# An antibody Fv against a mycobacterial DUF4926 protein

The target is a DUF4926 domain-containing protein from Mycobacteriaceae, or possibly one domain of it. The site combines a short helix with a surface of β-strands and their adjoining loops.

Target sequence: MYAEHDVVVLTRDLPEEGLVAGDVGAVVGRYAAGGYEVEFTAADGSTIAVVTLASDDIRPRRRREILHVREVA

Starting antibody Fv: VH: EVQLVESGGGVVQPGRSLRLSCAASGFTLEVPRSHWVRQAPGKGLEWVAVILPFINTTYYADSVKGRFTISRDNSKSTLYLQMNNLRAEDTAVYYCARTTIYYTSSDFYLIKALPYWGQGTLVTVSS VL: QSVLTQPPSVSAAPGQKVTISCSGSSSKTGNRKISWYQQLPGTAPKLLIYDNNKRPSGIPDRFSGSKSGTSATLGITGLQTGDEADYYCGTAEGGALVMVFGGGTKLTVL

This is the structural model for those sequences.
């Protein structure tokens, strides 16, 4: 479904991680049984979070989406 | 049957180095997170380090940052802890531990706990 | 850094119930899942409870967990002399699962 380096969009809030639906991340690995490791990175290149997500927790960017930024606390 | 077995502990002088190993067997899935946790004699559990799968992202307790390095060799199913510039306060039993992923009929999620532990290996730092 | 506070010791007679508390020092710990570990003398820790109140396979139902806000409780009913151990609460920070453990509680079965 998703490959390493694919850009993905979070589909639900992850409050324990400080992440919200719409946050953009990158797939850094895929588990054989299904599911993904996804890295969310700040603009300075620092890692905000690396989370284990099911395929339903992420989606590709949609063709007509305008990307916005969110500053983390 | 899953097993984690630590090795490489011993007695060393302050300022010296040791490398710990943790051999894993019986696991059928990739390991989401691998940890070292230590316990000084008569004291509680202290988390030391974690390494994430697929990428070389690592995190360390402040007490060991800059001195210890966690690493893995997936071809040998082995986790390592390189401990440099050892101090008396590093004296402890060192455990490797790991998380897992559970699958339910509708869910796939990472367990936010440590279900698997080795038996531990003792490191004693004394002159 | 988050601190998890546990009483240093608790005791009860065989057959009775005991509870062990675990309190967070930060409002952010209120959103985190609590786990509980049993450490029998001379052995490695063993996971008793994860996700606040769930038991791994093989853990009897006389072990239970609950959480309210930043405070969590391990309950043990039908105490046995073999339950005499140290008990630790723990939580995982962030997606990396940086672990934080409580100071531990020694359970004595009188």
């Amino acid at each position: 479904m998703y490959a390493e380096h694919d850009v993905v969009v979070l589909t639900r809030d992850l409050p324990e991680e400080g992440l919200v639906a719409g946050d953009v991340g990158a797939v850094v690995g895929r588990y054989a049984a299904g599911g993904y490791e996804v890295e969310f990175t700040a603009a300075d290149g620092s890692t905000i979070a690396v989370v284990t997500l099911a395929s339903d927790d992420i989606r590709p960017r949609r063709r007509r989406e305008i990307l916005h930024v969110r500053e983390v606390a | 049957e899953v097993q984690l077995v630590e090795s490489g502990g011993g007695v060393v002088q302050p300022g010296r180095s040791l490398r710990l190993s943790c051999a894993a067997s019986g696991f059928t899935l990739e390991v989401p997170r691998s940890h070292w946790v230590r316990q000084a004699p008569g004291k509680g559990l202290e988390w030391v380090a974690v390494i994430l799968p697929f990428i070389n992202t690592t995190y360390y307790a402040d007490s060991v940052k800059g001195r210890f390095t966690i690493s893995r060799d997936n071809s040998k199913s082995t986790l390592y802890l390189q401990m440099n510039n050892l101090r008396a306060e590093d004296t402890a039993v060192y455990y490797c531990a790991r998380t897992t992923i559970y699958y339910t009929s509708s869910d796939f999620y990472l367990i936010k706990a440590l279900p698997y532990w080795g038996q531990g290996t003792l490191v004693t730092v004394s002159s | 850094q988050s601190v998890l506070t546990q009483p240093p010791s608790v005791s009860a007679a065989p057959g009775q119930k005991v509870t062990i508390s675990c309190s967070g020092s930060s409002s952010k710990t209120g959103n985190r899942k609590i786990s509980w570990y049993q450490q029998l003398p001379g052995t490695a820790p063993k996971l008793l409870i994860y996700d606040n109140n769930k038991r791994p396979s093989g853990i009897p139902d006389r072990f239970s967990g609950s959480k309210s806000g930043t405070s969590a409780t391990l309950g043990i009913t039908g105490l046995q002399t073999g339950d005499e151990a140290d008990y630790y609460c723990g939580t995982a920070e962030g997606g990396a699962l940086v672990m934080v453990f409580g100071g531990g509680t020694k359970l004595t079965v009188l």

Numbering runs sequentially along each chain, without an antibody numbering scheme. The target's helix carries Pro15, Glu16 and Glu17, and the strands lie within its Val28–Glu37 and Ile48–Leu53 segments. Each variant is compared with the parent, the best design so far. All structures and binding effects come from computation, not experiment.

1. Taken together, light Asn31→His and light Ala96→Gln appear to favor binding in the model. Where Asn31 grazes target Glu16, the broader histidine ring rests against Pro15 and Glu16, and light Lys33 gains a salt bridge to Glu16. Gln96 makes no lasting contact, which suggests that the gain arises at the helix, although neither substitution is tested alone. This variant becomes the parent.

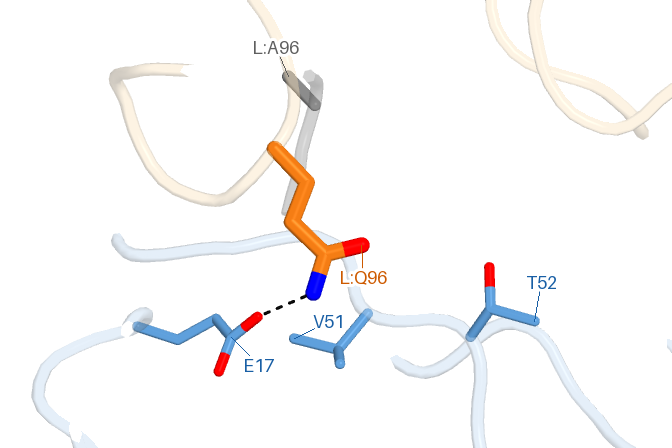
Light Ala96→Gln near target Glu17, Val51 and Thr52, with the old side chain gray, the new one orange and target residues blue. Throughout, dashed lines are the polar contacts of just the one model drawn; some don't hold up in repeat predictions, and the text doesn't count them.

2. The variant with light Lys28→Leu and light Gln96→His is predicted to bind neither more strongly nor more weakly than the parent. Neither position engages the target steadily before or after, which may explain the indifference. The parent is kept.

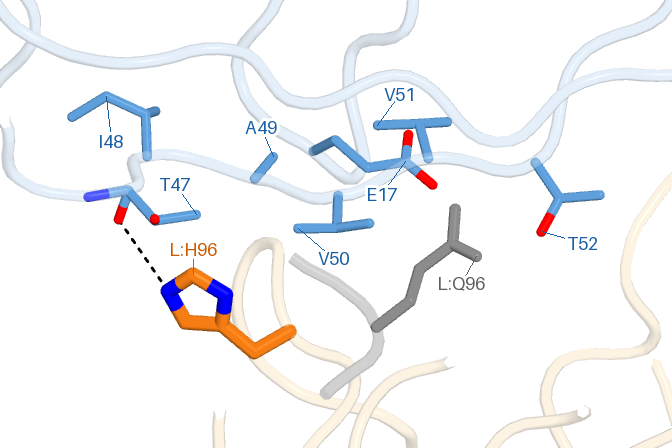
Light Gln96→His near target Glu17 and Thr47–Thr52.

3. Modeled next are heavy Tyr103→Ser, heavy Leu110→Gly and light Lys33→Arg, which appear to leave binding unaffected. The smaller heavy-chain residues largely withdraw from target Ala33 and Thr52, respectively, so those contacts seem dispensable. Arginine preserves the positive charge and the salt bridge to target Glu16. The parent stands.

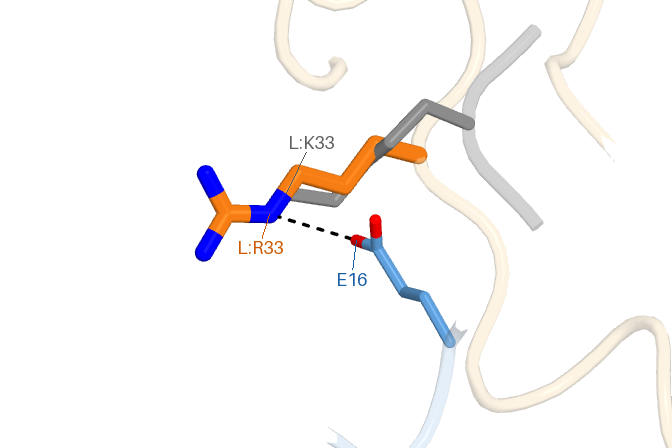
Light Lys33→Arg beside target Glu16.

4. In silico, heavy Arg33→Lys with heavy Phe54→Gly should lower affinity sharply. Lysine keeps the salt bridge to target Glu37 but lacks arginine's branched array of donors, and the hydrogen bond to the target's Val50 backbone disappears. Glycine gives up the ring's contacts with target Gly29, Arg30, Tyr31 and Glu37, and the binder shifts position. Either loss could be responsible.

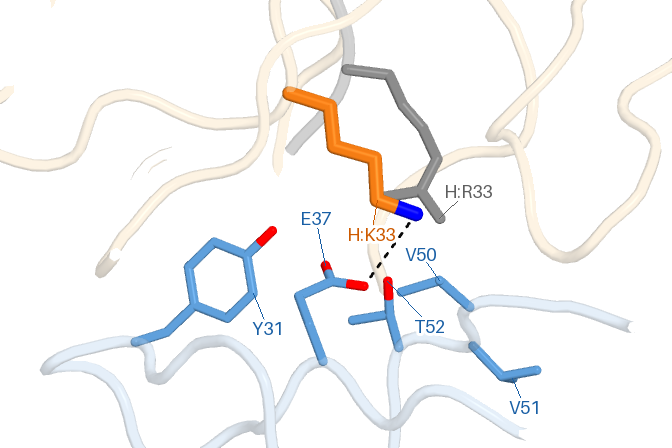
Heavy Arg33→Lys near target Tyr31, Glu37, Val50 and Thr52.

5. If heavy Pro32→Arg and heavy Arg33→Lys are made together, predicted binding falls steeply. In the parent, Pro32 lies against target Tyr31 while Arg33 holds Glu37 and the Val50 backbone. The variant cannot be placed reliably, so its contacts offer no explanation, but a second large loss involving lysine suggests that charge alone may not suffice at heavy 33.

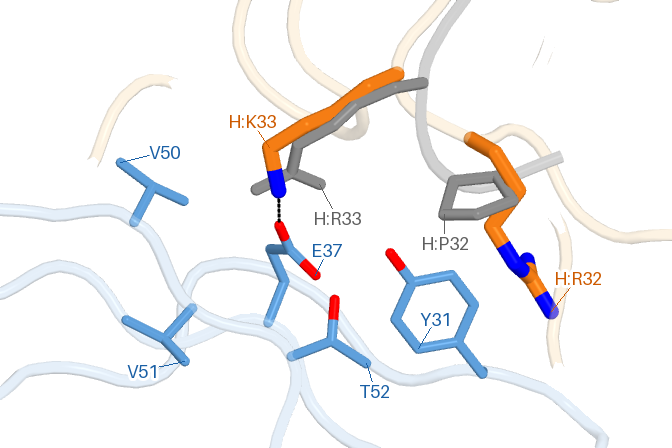
Heavy Arg33→Lys and Pro32→Arg near target Tyr31, Glu37 and Val50.

6. Compared with the parent, the binder carrying heavy Leu52→Val, heavy Lys112→Arg and light Gly95→Asp shows a large loss of predicted affinity. No dependable complex emerges. In the parent, Leu52 touches target Val50, Lys112 pairs with Glu16 and Glu17, and Gly95 skims Glu17, Ala49 and Val50. Aspartate there could bring both crowding and repulsion, though its share is unknown.

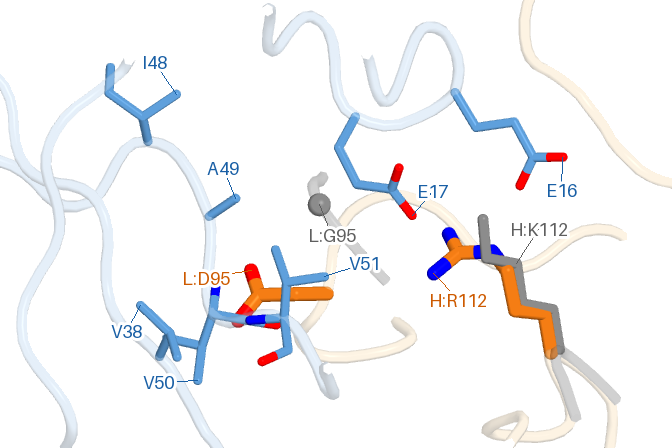
Light Gly95→Asp and heavy Lys112→Arg, overlaid on the parent's pose, near target Glu16, Glu17 and Ile48–Val51.

7. As a pair, heavy Phe54→Ile and heavy Tyr59→Asn appear to favor binding in the model. Isoleucine keeps target Arg30 and Tyr31 but releases Gly29 and Glu37, and position 59 loses a faint contact with Thr47. Light Lys28, Gly94 and Gly95 gain hydrogen bonds to the target's Ala73 backbone, Val50 backbone and Glu17, respectively. Smaller heavy-chain residues may let the light chain seat better, outweighing lost salt bridges at the helix. This variant becomes the parent.

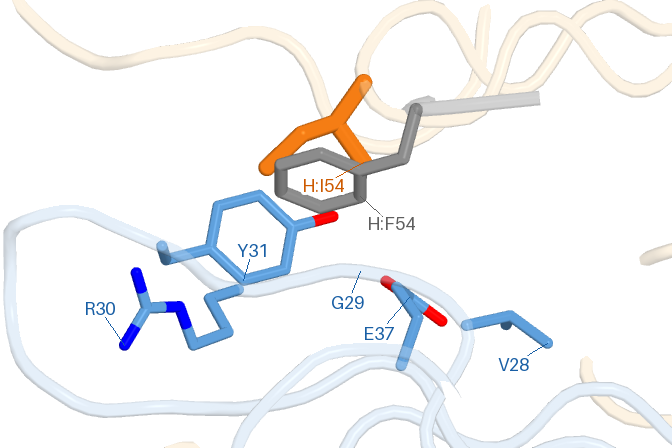
Heavy Phe54→Ile near target Val28–Tyr31 and Glu37.

8. The variant with heavy Ile54→Phe and heavy Ile55→Thr is predicted to be the weaker binder. Phenylalanine recovers its wider footprint, while threonine loosens the contact with target Val28. The hydrogen bonds from light Lys28 and Gly94 vanish. More contact at heavy 54 thus need not mean a better interface, and the parent is kept.

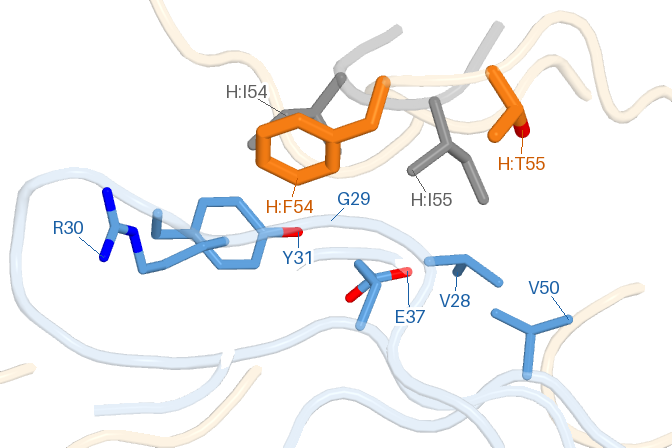
Heavy Ile54→Phe and Ile55→Thr near target Val28–Tyr31 and Glu37.

9. Modeled here are heavy Pro32→Trp and heavy Ile55→Gln, which appear to impair binding severely. Glutamine retains target Val28 and adds Glu37, but tryptophan finds no stable partner where proline brushes Tyr31, and neighboring heavy Glu30 loses that tyrosine. Proline may help by shaping CDR-H1, which would also fit variant 5.

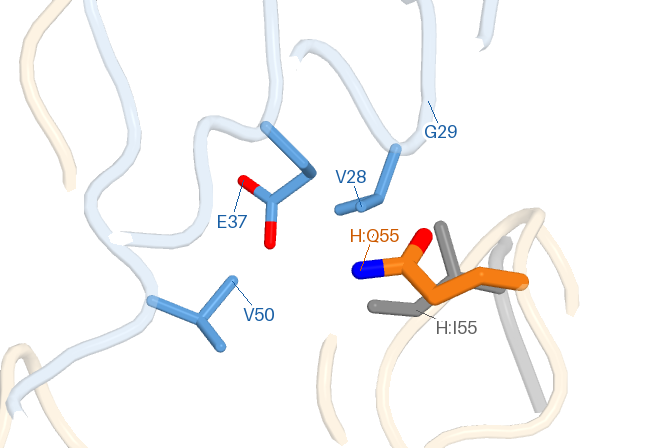
Heavy Ile55→Gln near target Val28, Glu37 and Val50.

10. In silico, heavy Glu30→Arg, heavy Tyr103→Ile and light His31→Tyr should lower affinity. The latter two preserve a marginal contact with target Ala33 and a firmer one with Pro15, respectively. The new arginine loosens contact with target Tyr31 and puts positive charge near the target's own Arg30, a plausible cost. Heavy Arg33 also loses its hydrogen bond to target Thr52.

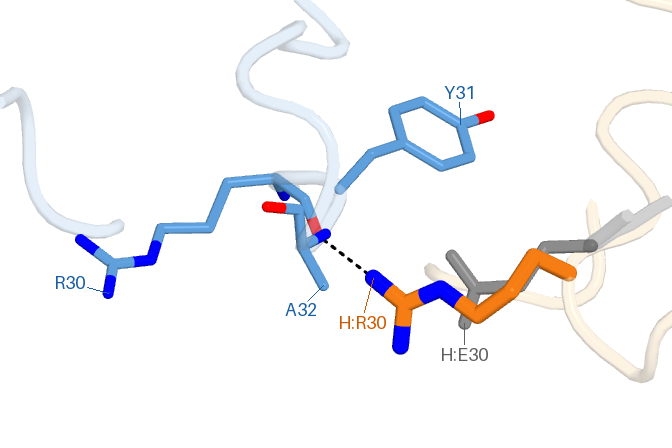
Heavy Glu30→Arg beside target Arg30, Tyr31 and Ala32.

11. With heavy Ile55→Pro and light Gly94→Asp, predicted binding drops sharply. Proline abandons target Val28. Aspartate loses glycine's backbone hydrogen bond to target Val50 and brings a carboxylate close to Glu17. Light Gly95 takes over the backbone bond, so repulsion and the lost Val28 contact are the likelier causes.

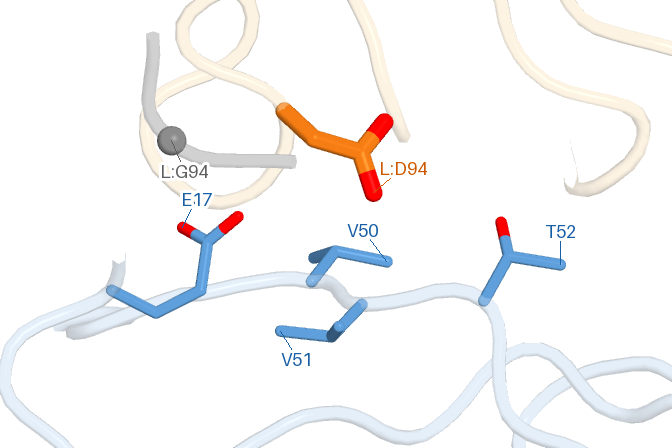
Light Gly94→Asp, with the parent overlaid on the new pose, near target Glu17 and Val50–Thr52.

12. Relative to the parent, the binder carrying heavy Arg33→Tyr and light Gly94→Thr shows a large loss of predicted affinity. Tyrosine hydrogen-bonds to target Glu37 and the Val50 backbone, but forfeits the salt bridge and the bond to Thr52. Threonine trades glycine's backbone bond for glancing contacts with target Glu17 and Thr47–Val50. Both changes could contribute.

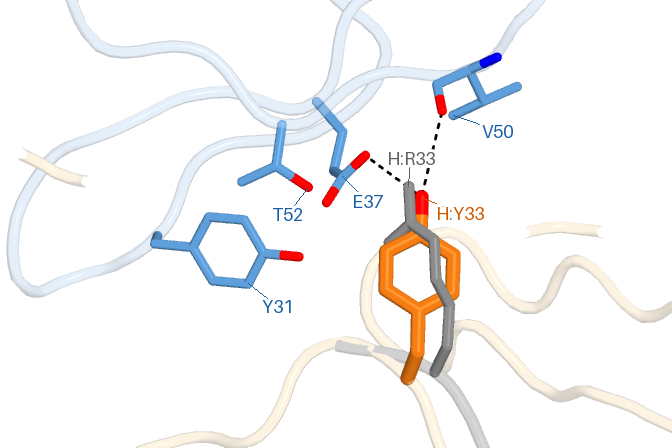
Heavy Arg33→Tyr near target Glu37, Val50 and Thr52.

13. Taken together, heavy Lys112→Asn and light Gly95→Tyr appear to disfavor binding strongly, and the modeled complex is unreliable. Asparagine removes the charge that pairs with target Glu16, while tyrosine adds bulk where glycine's backbone bonds to Glu17. Variant 6 alters the same two positions, so their effects remain entangled.

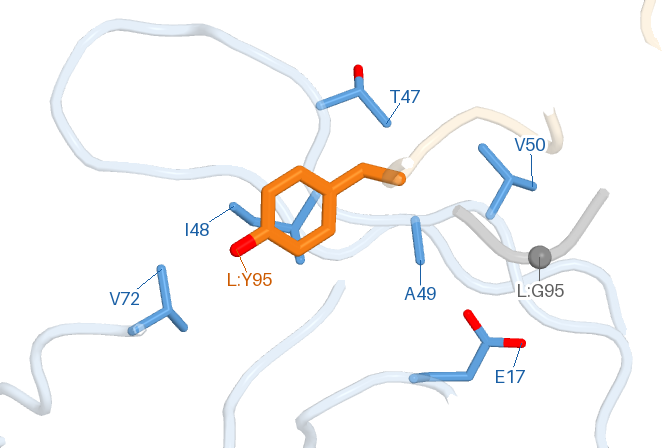
Light Gly95→Tyr, overlaid on the parent's pose, near target Glu17 and Thr47–Val50.

14. The variant with heavy Ile55→Thr, heavy Tyr103→Ser and light Gly94→Pro is predicted to be the stronger binder. Threonine touches target Glu37 as well as Val28, and position 103 stays peripheral to Ala33. Proline exchanges the backbone bond to target Val50 for contact with Glu17 and may stiffen CDR-L3 usefully. Salt bridges return from heavy Lys112 to Glu17 and from light Lys33 to Glu16. Threonine also occurs in the weaker variant 8, so context seems to matter. This variant becomes the parent.

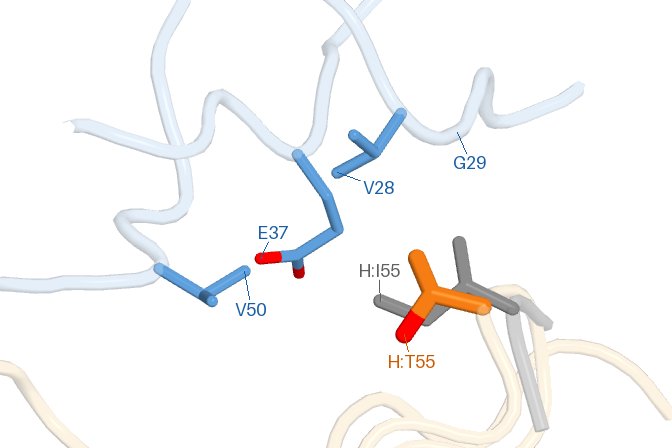
Heavy Ile55→Thr near target Val28, Glu37 and Val50.

15. Modeled in this case are heavy Pro32→Arg and heavy Thr57→Arg, which appear to impair binding severely. Arg57 replaces a faint contact with target Val50 with a salt bridge to Glu39 and a hydrogen bond to Thr47, while Arg32 merely grazes Tyr31. Heavy Ile54 loses target Arg30, and heavy Thr55 loses Glu37. The contacts explain the size of the loss poorly, but replacing Pro32 again accompanies a large decline.

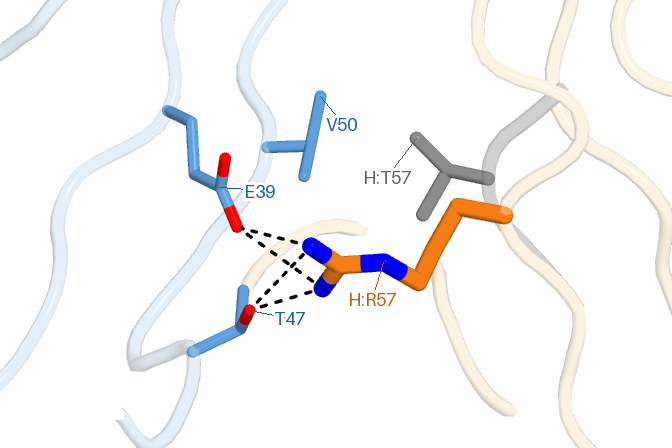
Heavy Thr57→Arg near target Glu39, Thr47 and Val50.

16. In silico, heavy Ile54→Val, Thr55→Val and Phe108→Thr should lower affinity greatly. Val54 touches target Gly29 instead of Arg30 and Tyr31, and Val55 keeps only Val28. Phe108 spans target Tyr31, Gly35, Thr52 and Ala54, whereas threonine reaches only Gly34. Its hydrogen bond to that backbone probably cannot repay the loss of so broad a nonpolar contact.

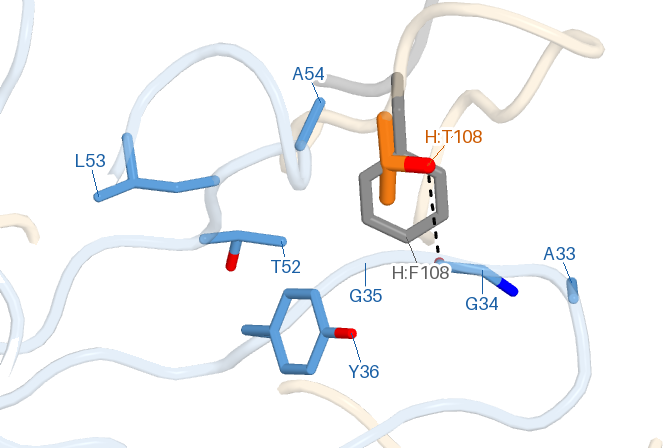
Heavy Phe108→Thr near target Ala33–Tyr36 and Thr52–Ala54.

17. If heavy Ile54→His, heavy Lys112→Glu and light Pro94→Ala are introduced, predicted binding falls steeply. Histidine swaps contact with target Arg30 and Tyr31 for a hydrogen bond to the Arg30 backbone, and alanine only skims Glu17 and Val50. The charge reversal abolishes the salt bridges to target Glu16 and Glu17 and is a likely contributor.

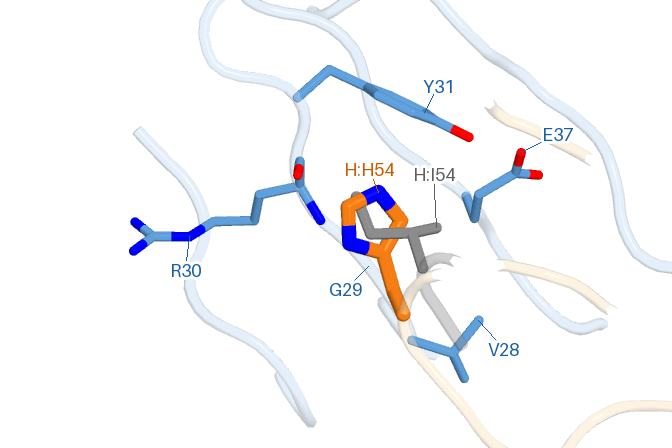
Heavy Ile54→His near target Val28–Tyr31 and Glu37.

18. Compared with the parent, the binder carrying light Lys33→Asp and light Pro94→Asn shows a loss of predicted affinity. Aspartate turns the salt bridge with target Glu16 into a like-charge encounter. Asparagine bonds to the target's Ile48 backbone but leaves Glu17, which also loses its bonds to heavy Lys112 and light Gln96. A weakened hold on the acidic helix probably accounts for the decline.

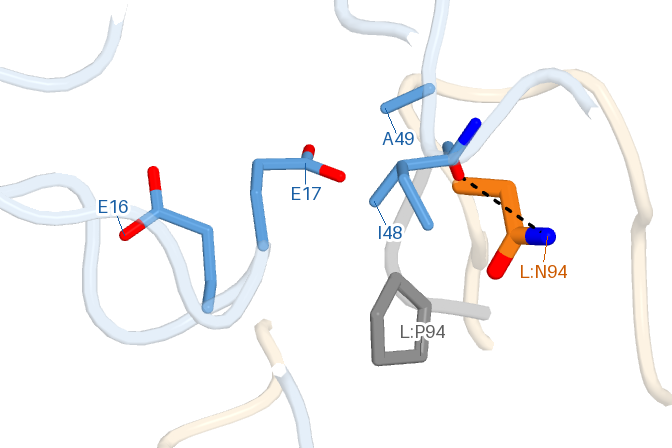
Light Pro94→Asn near target Glu16, Glu17, Ile48 and Ala49.

The best design is variant 14, which is predicted to bind far better than the start, with a confidently modeled interface. It carries heavy Phe54→Ile, Ile55→Thr, Tyr59→Asn and Tyr103→Ser, and light Asn31→His, Gly94→Pro and Ala96→Gln.

Final sequence: VH: EVQLVESGGGVVQPGRSLRLSCAASGFTLEVPRSHWVRQAPGKGLEWVAVILPITNTTNYADSVKGRFTISRDNSKSTLYLQMNNLRAEDTAVYYCARTTIYSTSSDFYLIKALPYWGQGTLVTVSS VL: QSVLTQPPSVSAAPGQKVTISCSGSSSKTGHRKISWYQQLPGTAPKLLIYDNNKRPSGIPDRFSGSKSGTSATLGITGLQTGDEADYYCGTAEPGQLVMVFGGGTKLTVL

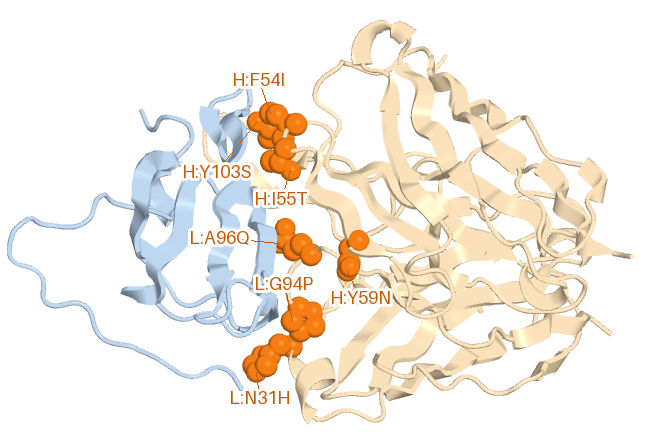
The whole final complex, with the target pale blue, the binder pale orange and side chains that differ from the start shown as orange spheres.

Because substitutions are always made in groups, the preferences of single positions are inferences. On the target's strands, the predictions favor arginine at heavy 33, which links Glu37, the Val50 backbone and Thr52. Around it, they favor nonpolar cover for target Tyr31 from heavy Ile54, Ile101 and the aromatic Phe108, with heavy Leu52 on Val50, Thr55 on Val28 and Pro32 retained in CDR-H1.

At the helix, the predictions favor positive charge at heavy 112 and light 33, facing the target's glutamates, and histidine at light 31 against Pro15 and Glu16. CDR-L3 fares best with Pro94, Gly95 and Gln96, which together engage target Glu17 and the Val50–Thr52 strand. Heavy 103 and 110 appear tolerant of small residues. The changes to avoid are acidic side chains near target Glu16 and Glu17, bulk at light 95, and the trade of broad nonpolar contact for an isolated hydrogen bond.